Stepwise changes to a minibinder against a Peptoniphilaceae universal stress protein

The target is a universal stress protein from Peptoniphilaceae, possibly a single domain of it. The binder is a helical miniprotein of 66 residues. All structures and binding effects described here are predicted by computation, and none has been measured.

Target sequence: MYDKILVPIDGSRDSYCALKEAELLAKTFHSKLIILTVLTDTNIIEHYPGDFLTTDFKKAQADRAESILEKAKEQMKYDGAIETCYRIGRASEEIIACAEENKVNLIVMGSRGLGGFSRTLLGSVSDRVLNGAKVPVLINKETCRI

Starting binder: DRELRILLLEYFNVILYLAEQGDIEEAERGLKELFENFPGLSEIKEEYEKVFKEEVKKVKKARKSR

Backbone model:
Amino acid sequence: MYDKILVPIDGSRDSYCALKEAELLAKTFHSKLIILTVLTDTNIIEHYPGDFLTTDFKKAQADRAESILEKAKEQMKYDGAIETCYRIGRASEEIIACAEENKVNLIVMGSRGLGGFSRTLLGSVSDRVLNGAKVPVLINKETCRI
Amino acid sequence: DRELRILLLEYFNVILYLAEQGDIEEAERGLKELFENFPGLSEIKEEYEKVFKEEVKKVKKARKSR
Repeated sequence: MYDKILVPIDGSRDSYCALKEAELLAKTFHSKLIILTVLTDTNIIEHYPGDFLTTDFKKAQADRAESILEKAKEQMKYDGAIETCYRIGRASEEIIACAEENKVNLIVMGSRGLGGFSRTLLGSVSDRVLNGAKVPVLINKETCRI
Repeated sequence: DRELRILLLEYFNVILYLAEQGDIEEAERGLKELFENFPGLSEIKEEYEKVFKEEVKKVKKARKSR
């Protein structure tokens, strides 16, 4: 039924818990897992003096994305097909695009991201994905130990 | 304004990542630059600094227990 499952993660506990739920589904349906993290496009810094978000930031941003994906693979016990990747852009847009490009059958994601420490700064990426996605979206609201 | 806040949150999360890896001086420099370049963040500055200090404490504690 669910041949391909897309799991966006951002390094938050909730995103890794969502990945754990997706792993359970993948074992049940023998699915391919596509694990995606989205890096924010830094072009906005071109409007500020200097190169404060320069090569050092971009390198650290990429290193962090690789660490997130590596941690995700380390927690997996699923022996089926797993793909990891990252994209640069707006999170909801890249998640939806990735789902369409890869013809996924389900998106599994957490209800909250890394903005949990400052809730007033971020809207919910999951709400935007729900509004724009053309496939089922499972929002995992349960916490887990990782 | 929303896009800027998302970018600044990601910048802060990269700062926390650097601290987590032990690059505390680089992380502190990045945090200083964040508030110097975006003075409109003064409302949340104390919250961000509190979170950063807690992360640095965790990193130093973990290195001591080795």

The site on the target is mostly helical. It runs from Leu39 and Thr40 through a hydrophobic stretch including Ile44, Ile45, Tyr48, Phe52, Leu53 and Phe57, then on to the more polar Gln61, Asp63 and Arg64. Leu114, Phe117, Leu121 and Leu122 form another hydrophobic patch, and Asp56, Arg90 and Arg128 add charge.

Each step makes one or more swaps in the binder and is compared with the parent, the best design so far. Swaps carry forward only when a variant becomes the new parent.

Step 1 is p.Arg5Val, which is predicted to be tolerated, with no real change. The binder's Arg5 lies against target Leu121, whereas the shorter valine makes no lasting contact. That contact appears dispensable, and the starting design remains the parent.

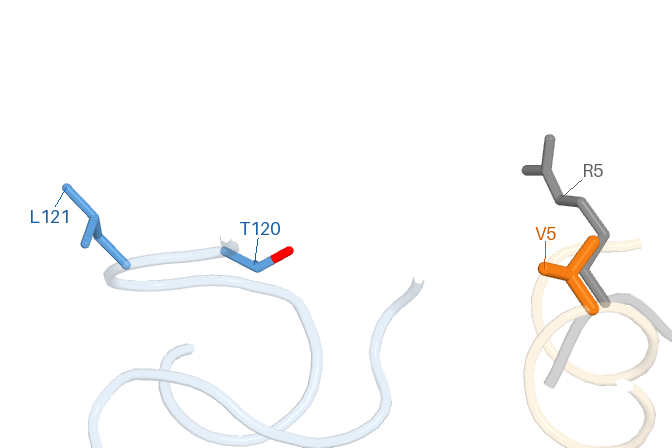
The p.Arg5Val swap near target Thr120 and Leu121, with the old side chain gray, the new one orange and target residues blue. Here and below, any dashes link polar atoms that lie close in one sampled model; the discussion ignores those that don't recur across predictions.

Step 2 makes p.Glu3Ala/p.Ile6Ala/p.Leu8Gln/p.Tyr17Phe, and the modelled interaction gets much weaker. In the parent's first helix, Glu3 forms a salt bridge with target Arg90, Ile6 meets target Leu122, and Tyr17 rests on target Asp63, Arg64 and Ser67; Leu8 has no regular partner. The variant cannot be placed reliably, so no single swap can be blamed.

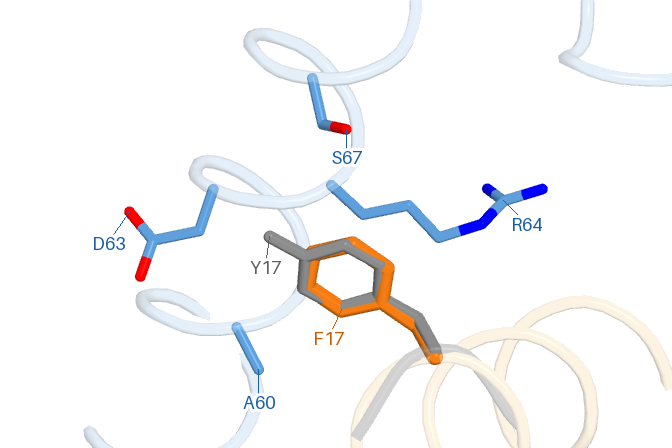
The p.Tyr17Phe swap, overlaid on the parent's pose, with target Asp63, Arg64 and Ser67.

In step 3, p.Glu10Val/p.Tyr11Gly/p.Glu47Trp/p.Val51Ser is predicted to be severely damaging, leaving no dependable binding mode. The binder's Glu10 normally hydrogen-bonds to target Thr40 and Gln61, which valine cannot do. Glycine removes the Tyr11 ring that covers target Leu53 and Phe57, and may also loosen the helix. In the binder's third helix, Glu47 touches target Phe117 and Val51 has no steady partner, so their share is unclear.

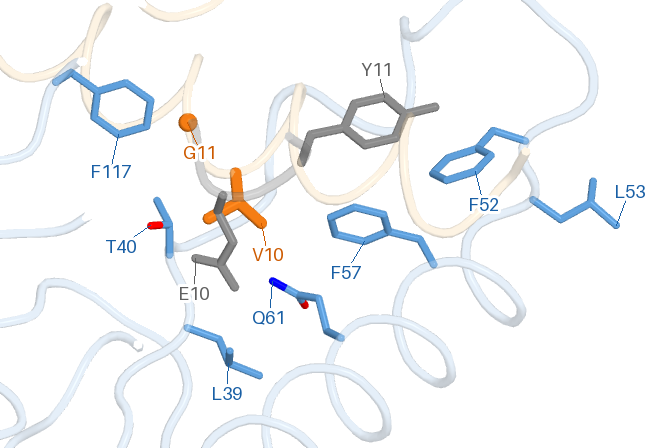
The p.Glu10Val/p.Tyr11Gly swaps with target Thr40, Leu53, Phe57 and Gln61.

With p.Glu10Lys/p.Phe38Leu in step 4, the modelled interaction is far weaker and the binder's position uncertain. Lysine cannot accept the hydrogen bonds that the Glu10 carboxylate takes from target Thr40 and Gln61. Leucine also replaces the binder's loop ring that leans on target Tyr48. Either change could contribute.

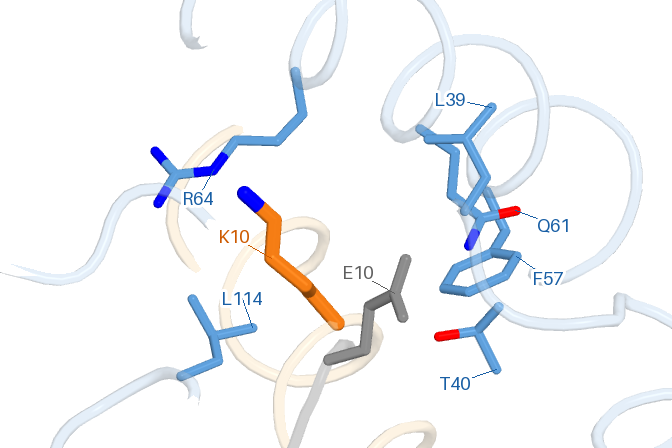
The p.Glu10Lys swap with target Thr40, Gln61 and Arg64.

Step 5, p.Leu7Ile/p.Tyr17Ser, is predicted to be highly damaging. The binder's Leu7 fits among target Thr40, Thr42, Ile44 and Ile45, where isoleucine's branch near the backbone may sit awkwardly. Serine gives up the broad ring facing target Asp63, Arg64 and Ser67. With no trustworthy placement for the variant, both explanations remain inferences.

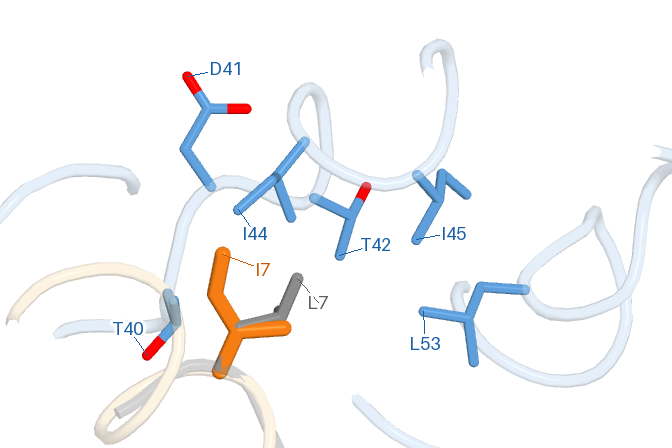
The p.Leu7Ile swap, overlaid on the parent's pose, with target Thr40, Thr42, Ile44 and Ile45.

Step 6 brings p.Val14Met/p.Tyr48Val, and the modelled interaction weakens sharply, with no clear docking position. The binder's Val14 nestles against target Phe57, Ala60 and Gln61, a space methionine may overfill. Its Tyr48, in the third helix, loses the ring that meets target Phe117.

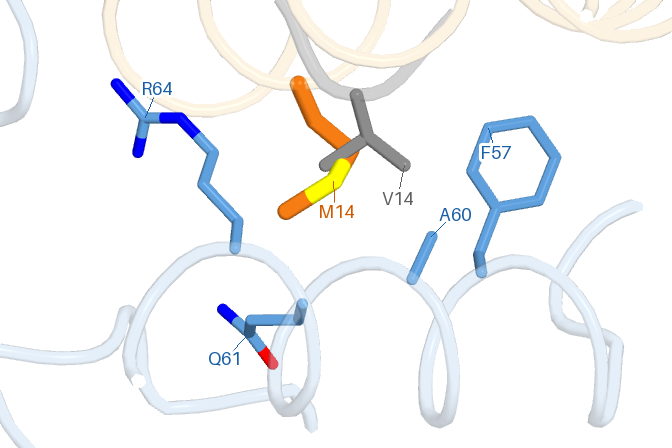
The p.Val14Met swap with target Phe57, Ala60 and Gln61.

In step 7, p.Glu10Asn is predicted to be very damaging, and the binder loses its defined placement. This swap isolates the binder's Glu10, which bonds to the backbone and side chain of target Thr40 and to target Gln61. Asparagine is polar but shorter and neutral, so reach, charge or both seem to matter.

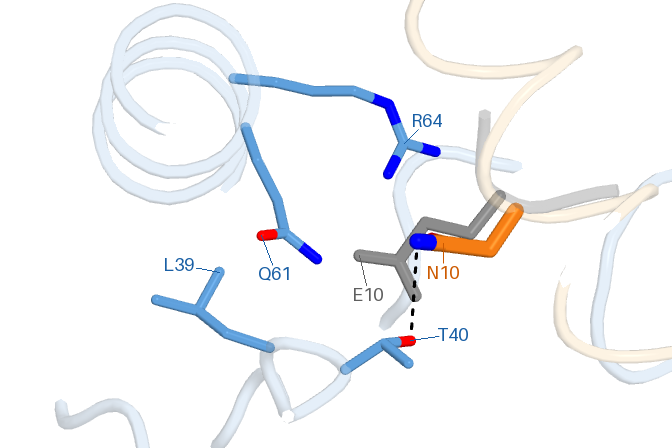
The p.Glu10Asn swap with target Leu39, Thr40 and Gln61.

Step 8 is p.Leu7Tyr/p.Leu9Phe/p.Phe12Tyr/p.Tyr17Val, and the modelled interaction becomes much weaker. Bulky rings replace the binder's Leu7, beside target Ile44 and Ile45, and its Leu9, beside target Leu122. Position 17 loses its ring, while Phe12 has no steady target contact to lose. Crowding is plausible, but the variant's placement is too uncertain to show it.

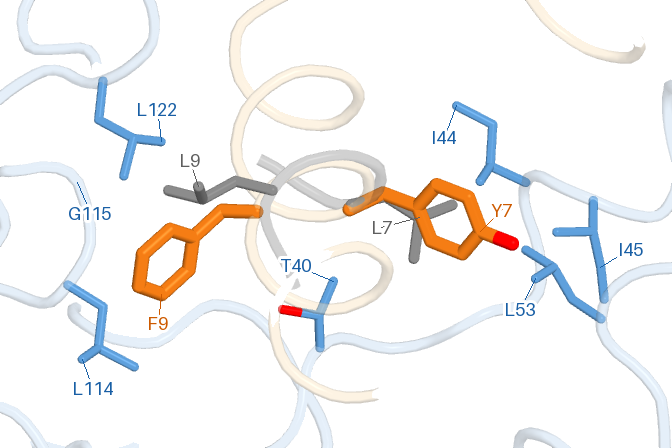
The p.Leu7Tyr/p.Leu9Phe swaps, overlaid on the parent's pose, with target Ile44, Ile45 and Leu122.

For p.Tyr48Ile in step 9, the prediction is severe damage, with no reliable bound arrangement. The binder's Tyr48 lies against target Phe117, and isoleucine keeps hydrophobic character without the flat face. Together with the valine of step 6, this suggests a need for a large or aromatic side chain.

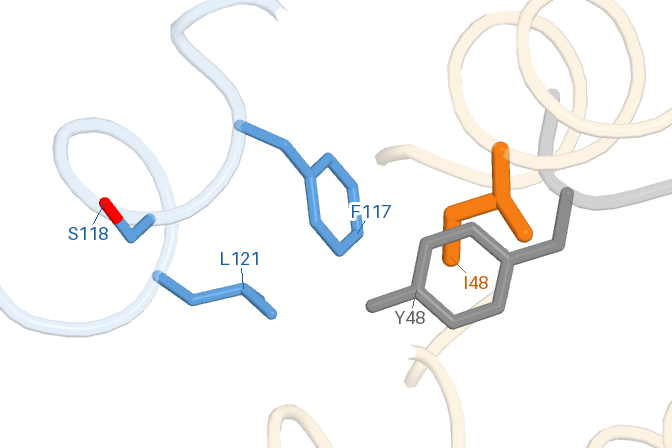
The p.Tyr48Ile swap with target Phe117, Ser118 and Leu121.

Step 10 makes p.Arg2Trp/p.Tyr17Phe, and the modelled interaction gets stronger. Tryptophan finds no steady contact, but it removes the binder's positive charge near target Arg128. Phe17 keeps tyrosine's contacts with target Asp63, Arg64 and Ser67, so the hydroxyl appears unnecessary. The binder's Glu33 and Asn37 also gain hydrogen bonds to the backbone of target Phe52 and Pro49, respectively. Relieved repulsion may help, though neither swap is isolated. This variant becomes the parent.

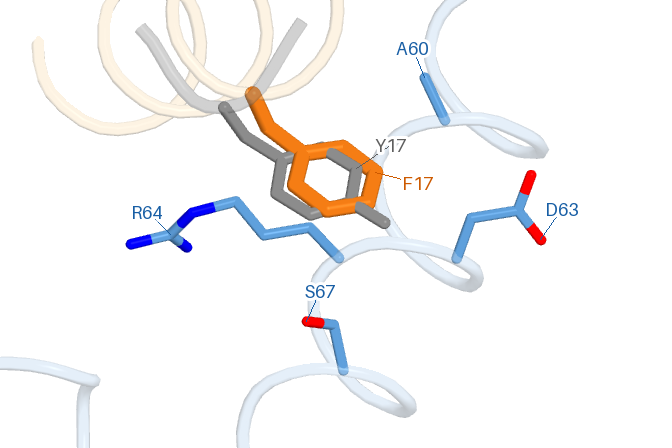
The p.Tyr17Phe swap with target Asp63, Arg64 and Ser67.

In step 11, p.Phe12Trp/p.Phe17Ile is predicted to be strongly damaging, and no convincing placement emerges. The binder's Phe12 now touches target Phe117, where tryptophan may be too large. Isoleucine removes the ring facing target Asp63, Arg64 and Ser67. Every non-aromatic residue tried at binder position 17 accompanies a large predicted loss, though always alongside other swaps.

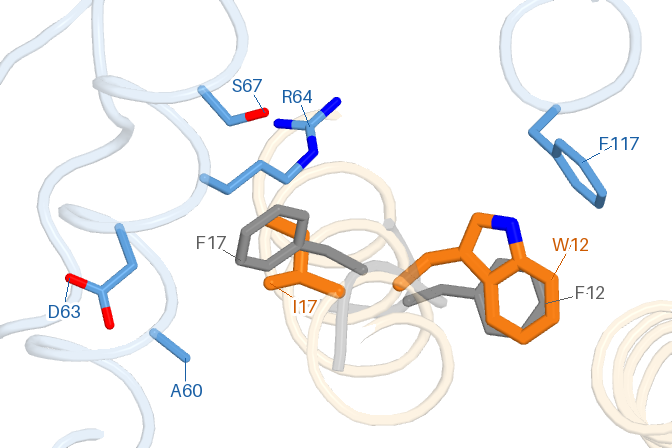
The p.Phe12Trp/p.Phe17Ile swaps, overlaid on the parent's pose, with target Arg64, Ser67 and Phe117.

With p.Glu3Lys in step 12, the modelled interaction gets weaker. The binder's salt bridge to target Arg90 disappears, and lysine lies against target Ile44 and Ile45 instead. The binder shifts, and its Ile15 and Leu18 leave target Phe52. An acid at position 3 probably helps hold the first helix in register.

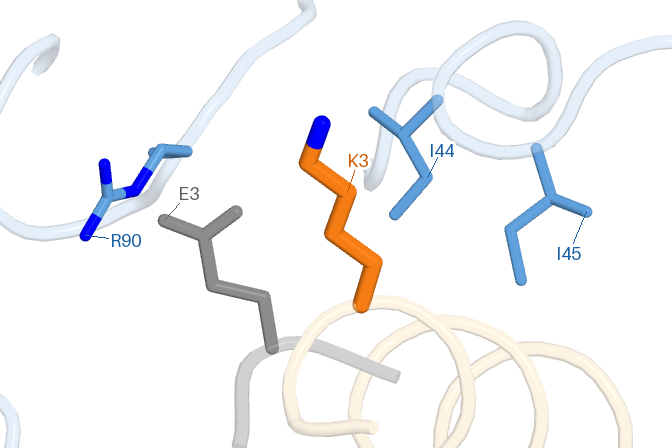
The p.Glu3Lys swap with target Ile44, Ile45 and Arg90.

Step 13, p.Glu3Val/p.Leu4Val/p.Phe38Val/p.Glu47Gly, is predicted to be damaging. The binder gives up salt bridges from Glu3 to target Arg90 and, in this parent, from Glu47 to target Arg119. Its Val4 reaches target Tyr48 and its Val38 meets target Tyr48 and Phe52, but its Ile15 and Leu18 lose Phe52. The new packing apparently does not make up for these losses.

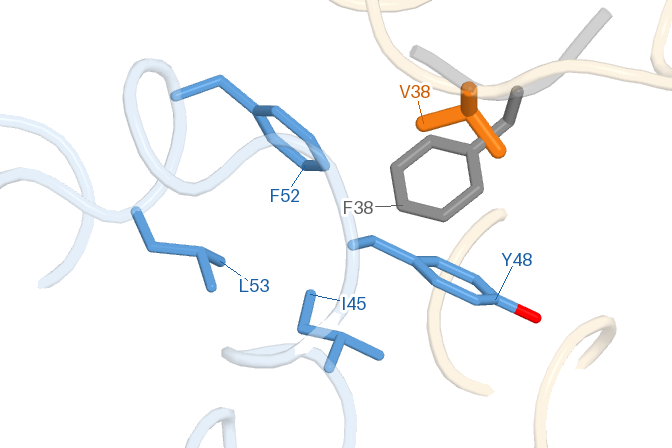
The p.Phe38Val swap with target Ile45, Tyr48 and Phe52.

Step 14 brings p.Leu7Val/p.Glu47Ala, and the modelled interaction gets far weaker. The binder docks differently, with Val7 beside target Leu114, away from leucine's partners Thr40, Thr42 and Ile45. Its Ala47 only grazes target Tyr48, and the bridge to target Arg119 is gone. The contacts do not reveal which swap drives the move.

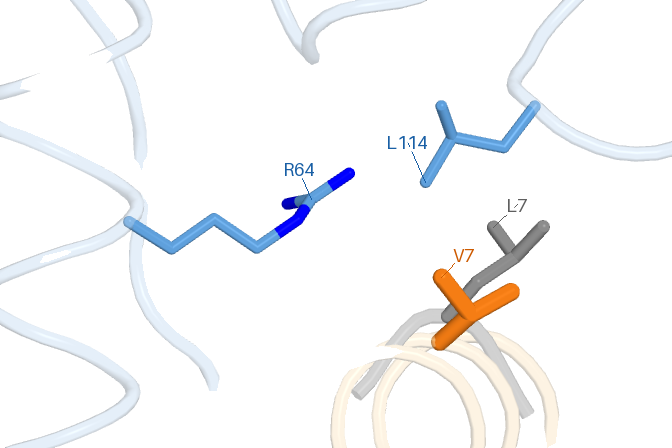
The p.Leu7Val swap, with the old binder overlaid on the new pose, near target Arg64 and Leu114.

In step 15, p.Glu26Lys is predicted to be advantageous. Glu26, in the binder's second helix, holds a negative charge close to target Asp56. Lysine turns that likely repulsion into a salt bridge and lays its chain against target Phe52, although the binder's Ile15 loses that ring. The gain belongs to this lone swap, and the variant becomes the parent.

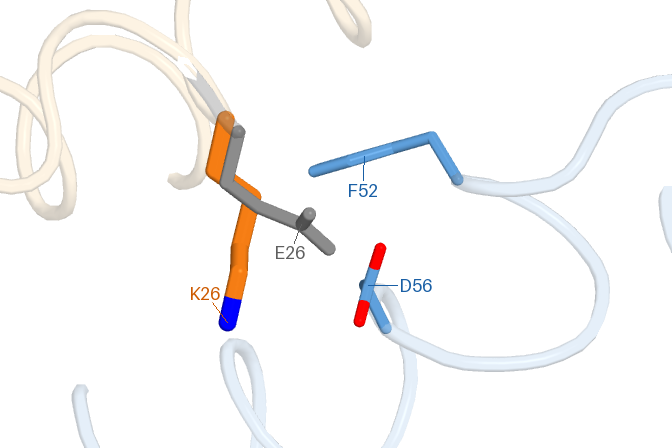
The p.Glu26Lys swap with target Phe52 and Asp56.

Step 16 is p.Tyr11Phe/p.Asn37Leu, and the modelled interaction stays about the same. The binder's Phe11 retains target Ile45, Leu53 and Phe57, trading Phe52 for Thr42. Its Leu37 loses the hydrogen bond to the backbone of target Pro49 but reaches target Leu53. Gains and losses may cancel, and the parent stays.

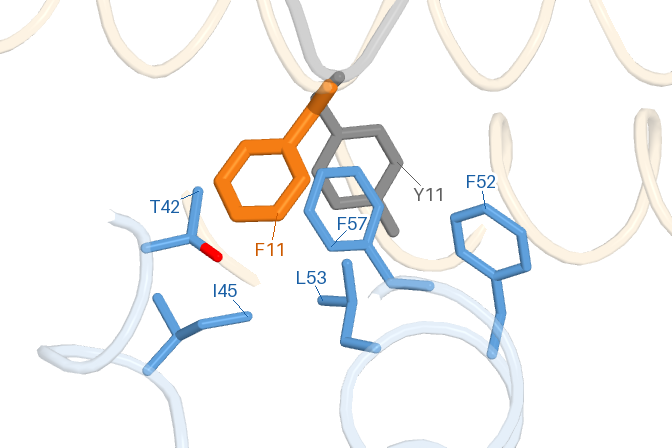
The p.Tyr11Phe swap with target Thr42, Ile45, Phe52, Leu53 and Phe57.

With p.Ile6Ala/p.Leu7Ala/p.Phe38Met/p.Tyr48Trp in step 17, the modelled interaction strengthens. The binder's Ala6 meets target Leu122 in place of Leu121, and its Ala7 keeps target Thr42 and Ile45. Met38 preserves the loop's contacts with target Ile45 and Tyr48, while Trp48 keeps a ring on target Phe117. The binder's Leu8, Glu10 and Ile15 gain target Ile45, Thr42 and Phe52, respectively. Small, helix-friendly alanines may let the first helix settle closer, but credit cannot be divided. All four swaps enter the new parent.

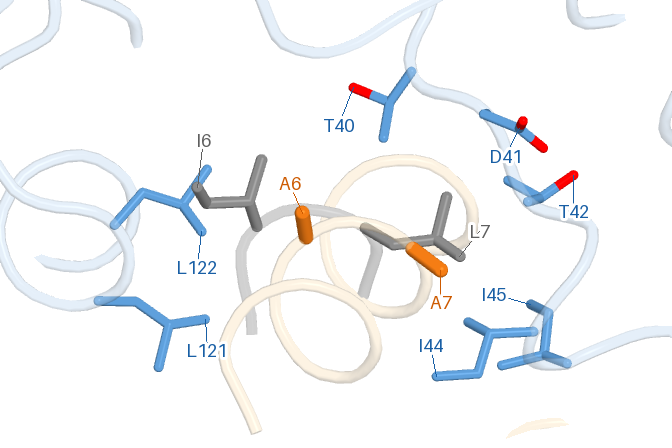
The p.Ile6Ala/p.Leu7Ala swaps with target Thr42, Ile45, Leu121 and Leu122.

Step 18, p.Leu4His, is predicted to be tolerated, with no clear gain. The binder's Leu4 only brushes target Ile44 and Ile45, and histidine makes fuller contact with Ile45. The position seems peripheral, and the swap is not kept.

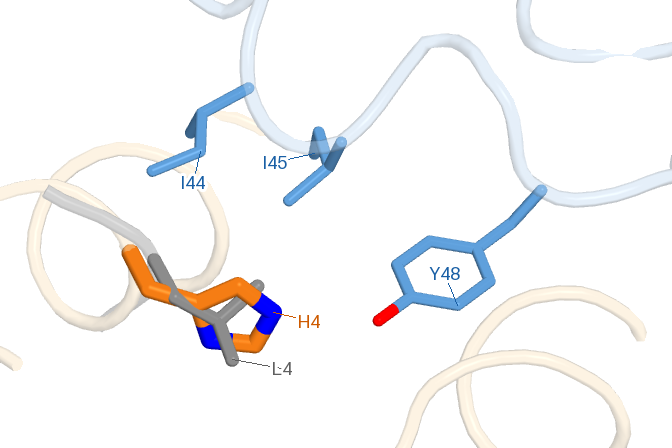
The p.Leu4His swap with target Ile44, Ile45 and Tyr48.

Step 19 makes p.Leu8Tyr/p.Glu10Asp/p.Lys26Glu/p.Glu47Phe, and the modelled interaction gets much weaker. The binder's Tyr8 loses target Ile45. Its shorter Asp10 still bonds to target Thr40, but no longer to that residue's backbone or to target Gln61. Glu26 again puts like charge near target Asp56, and the binder's Arg29 loses its bridge there. Phe47 meets target Ser118 instead of Phe117. The swaps are not separated, but those at 10 and 26 agree with steps 7 and 15.

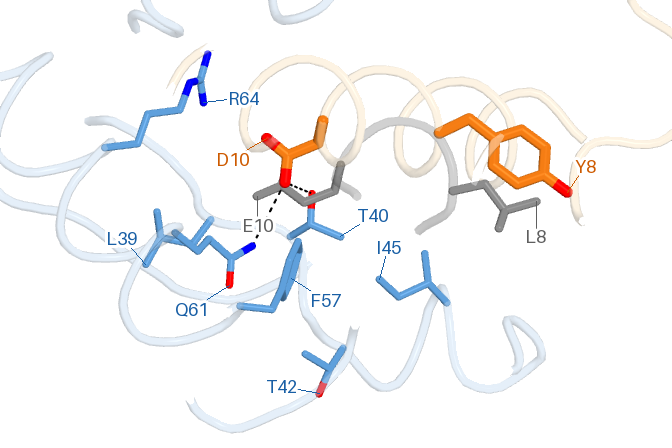
The p.Leu8Tyr/p.Glu10Asp swaps with target Thr40, Ile45 and Gln61.

The best design is the step 17 variant, carrying p.Arg2Trp/p.Ile6Ala/p.Leu7Ala/p.Tyr17Phe/p.Glu26Lys/p.Phe38Met/p.Tyr48Trp. Its modelled interaction is far stronger than that of the starting binder, and its interface is predicted with confidence. Its Trp2 now rests against target Arg90, Leu122 and Arg128.

Final binder: DWELRAALLEYFNVILFLAEQGDIEKAERGLKELFENMPGLSEIKEEWEKVFKEEVKKVKKARKSR

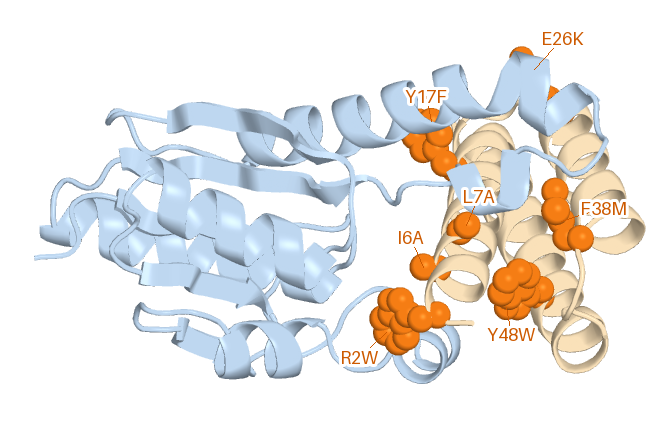
The whole final complex, with the target pale blue, the binder pale orange and side chains that differ from the start as orange spheres.

The predictions favor a binder whose first helix presents Glu10 to target Thr40 and Gln61, and whose third helix offers a large aromatic at position 48 to target Phe117. They also favor lysine at binder position 26 opposite target Asp56 and, in the parent where it was tested alone, glutamate over lysine at position 3 near target Arg90. Combined swaps give less direct support for rings at binder positions 11 and 17, a compact Val14, alanines at 6 and 7, and an uncharged residue at 2 near target Arg128. Binder positions 4 and 5 appear more forgiving. In these models, the things to avoid are shortening or neutralizing Glu10, placing like charges across the interface, using branched aliphatic side chains at 17 or 48 and, more tentatively, putting isoleucine, valine or tyrosine at 7.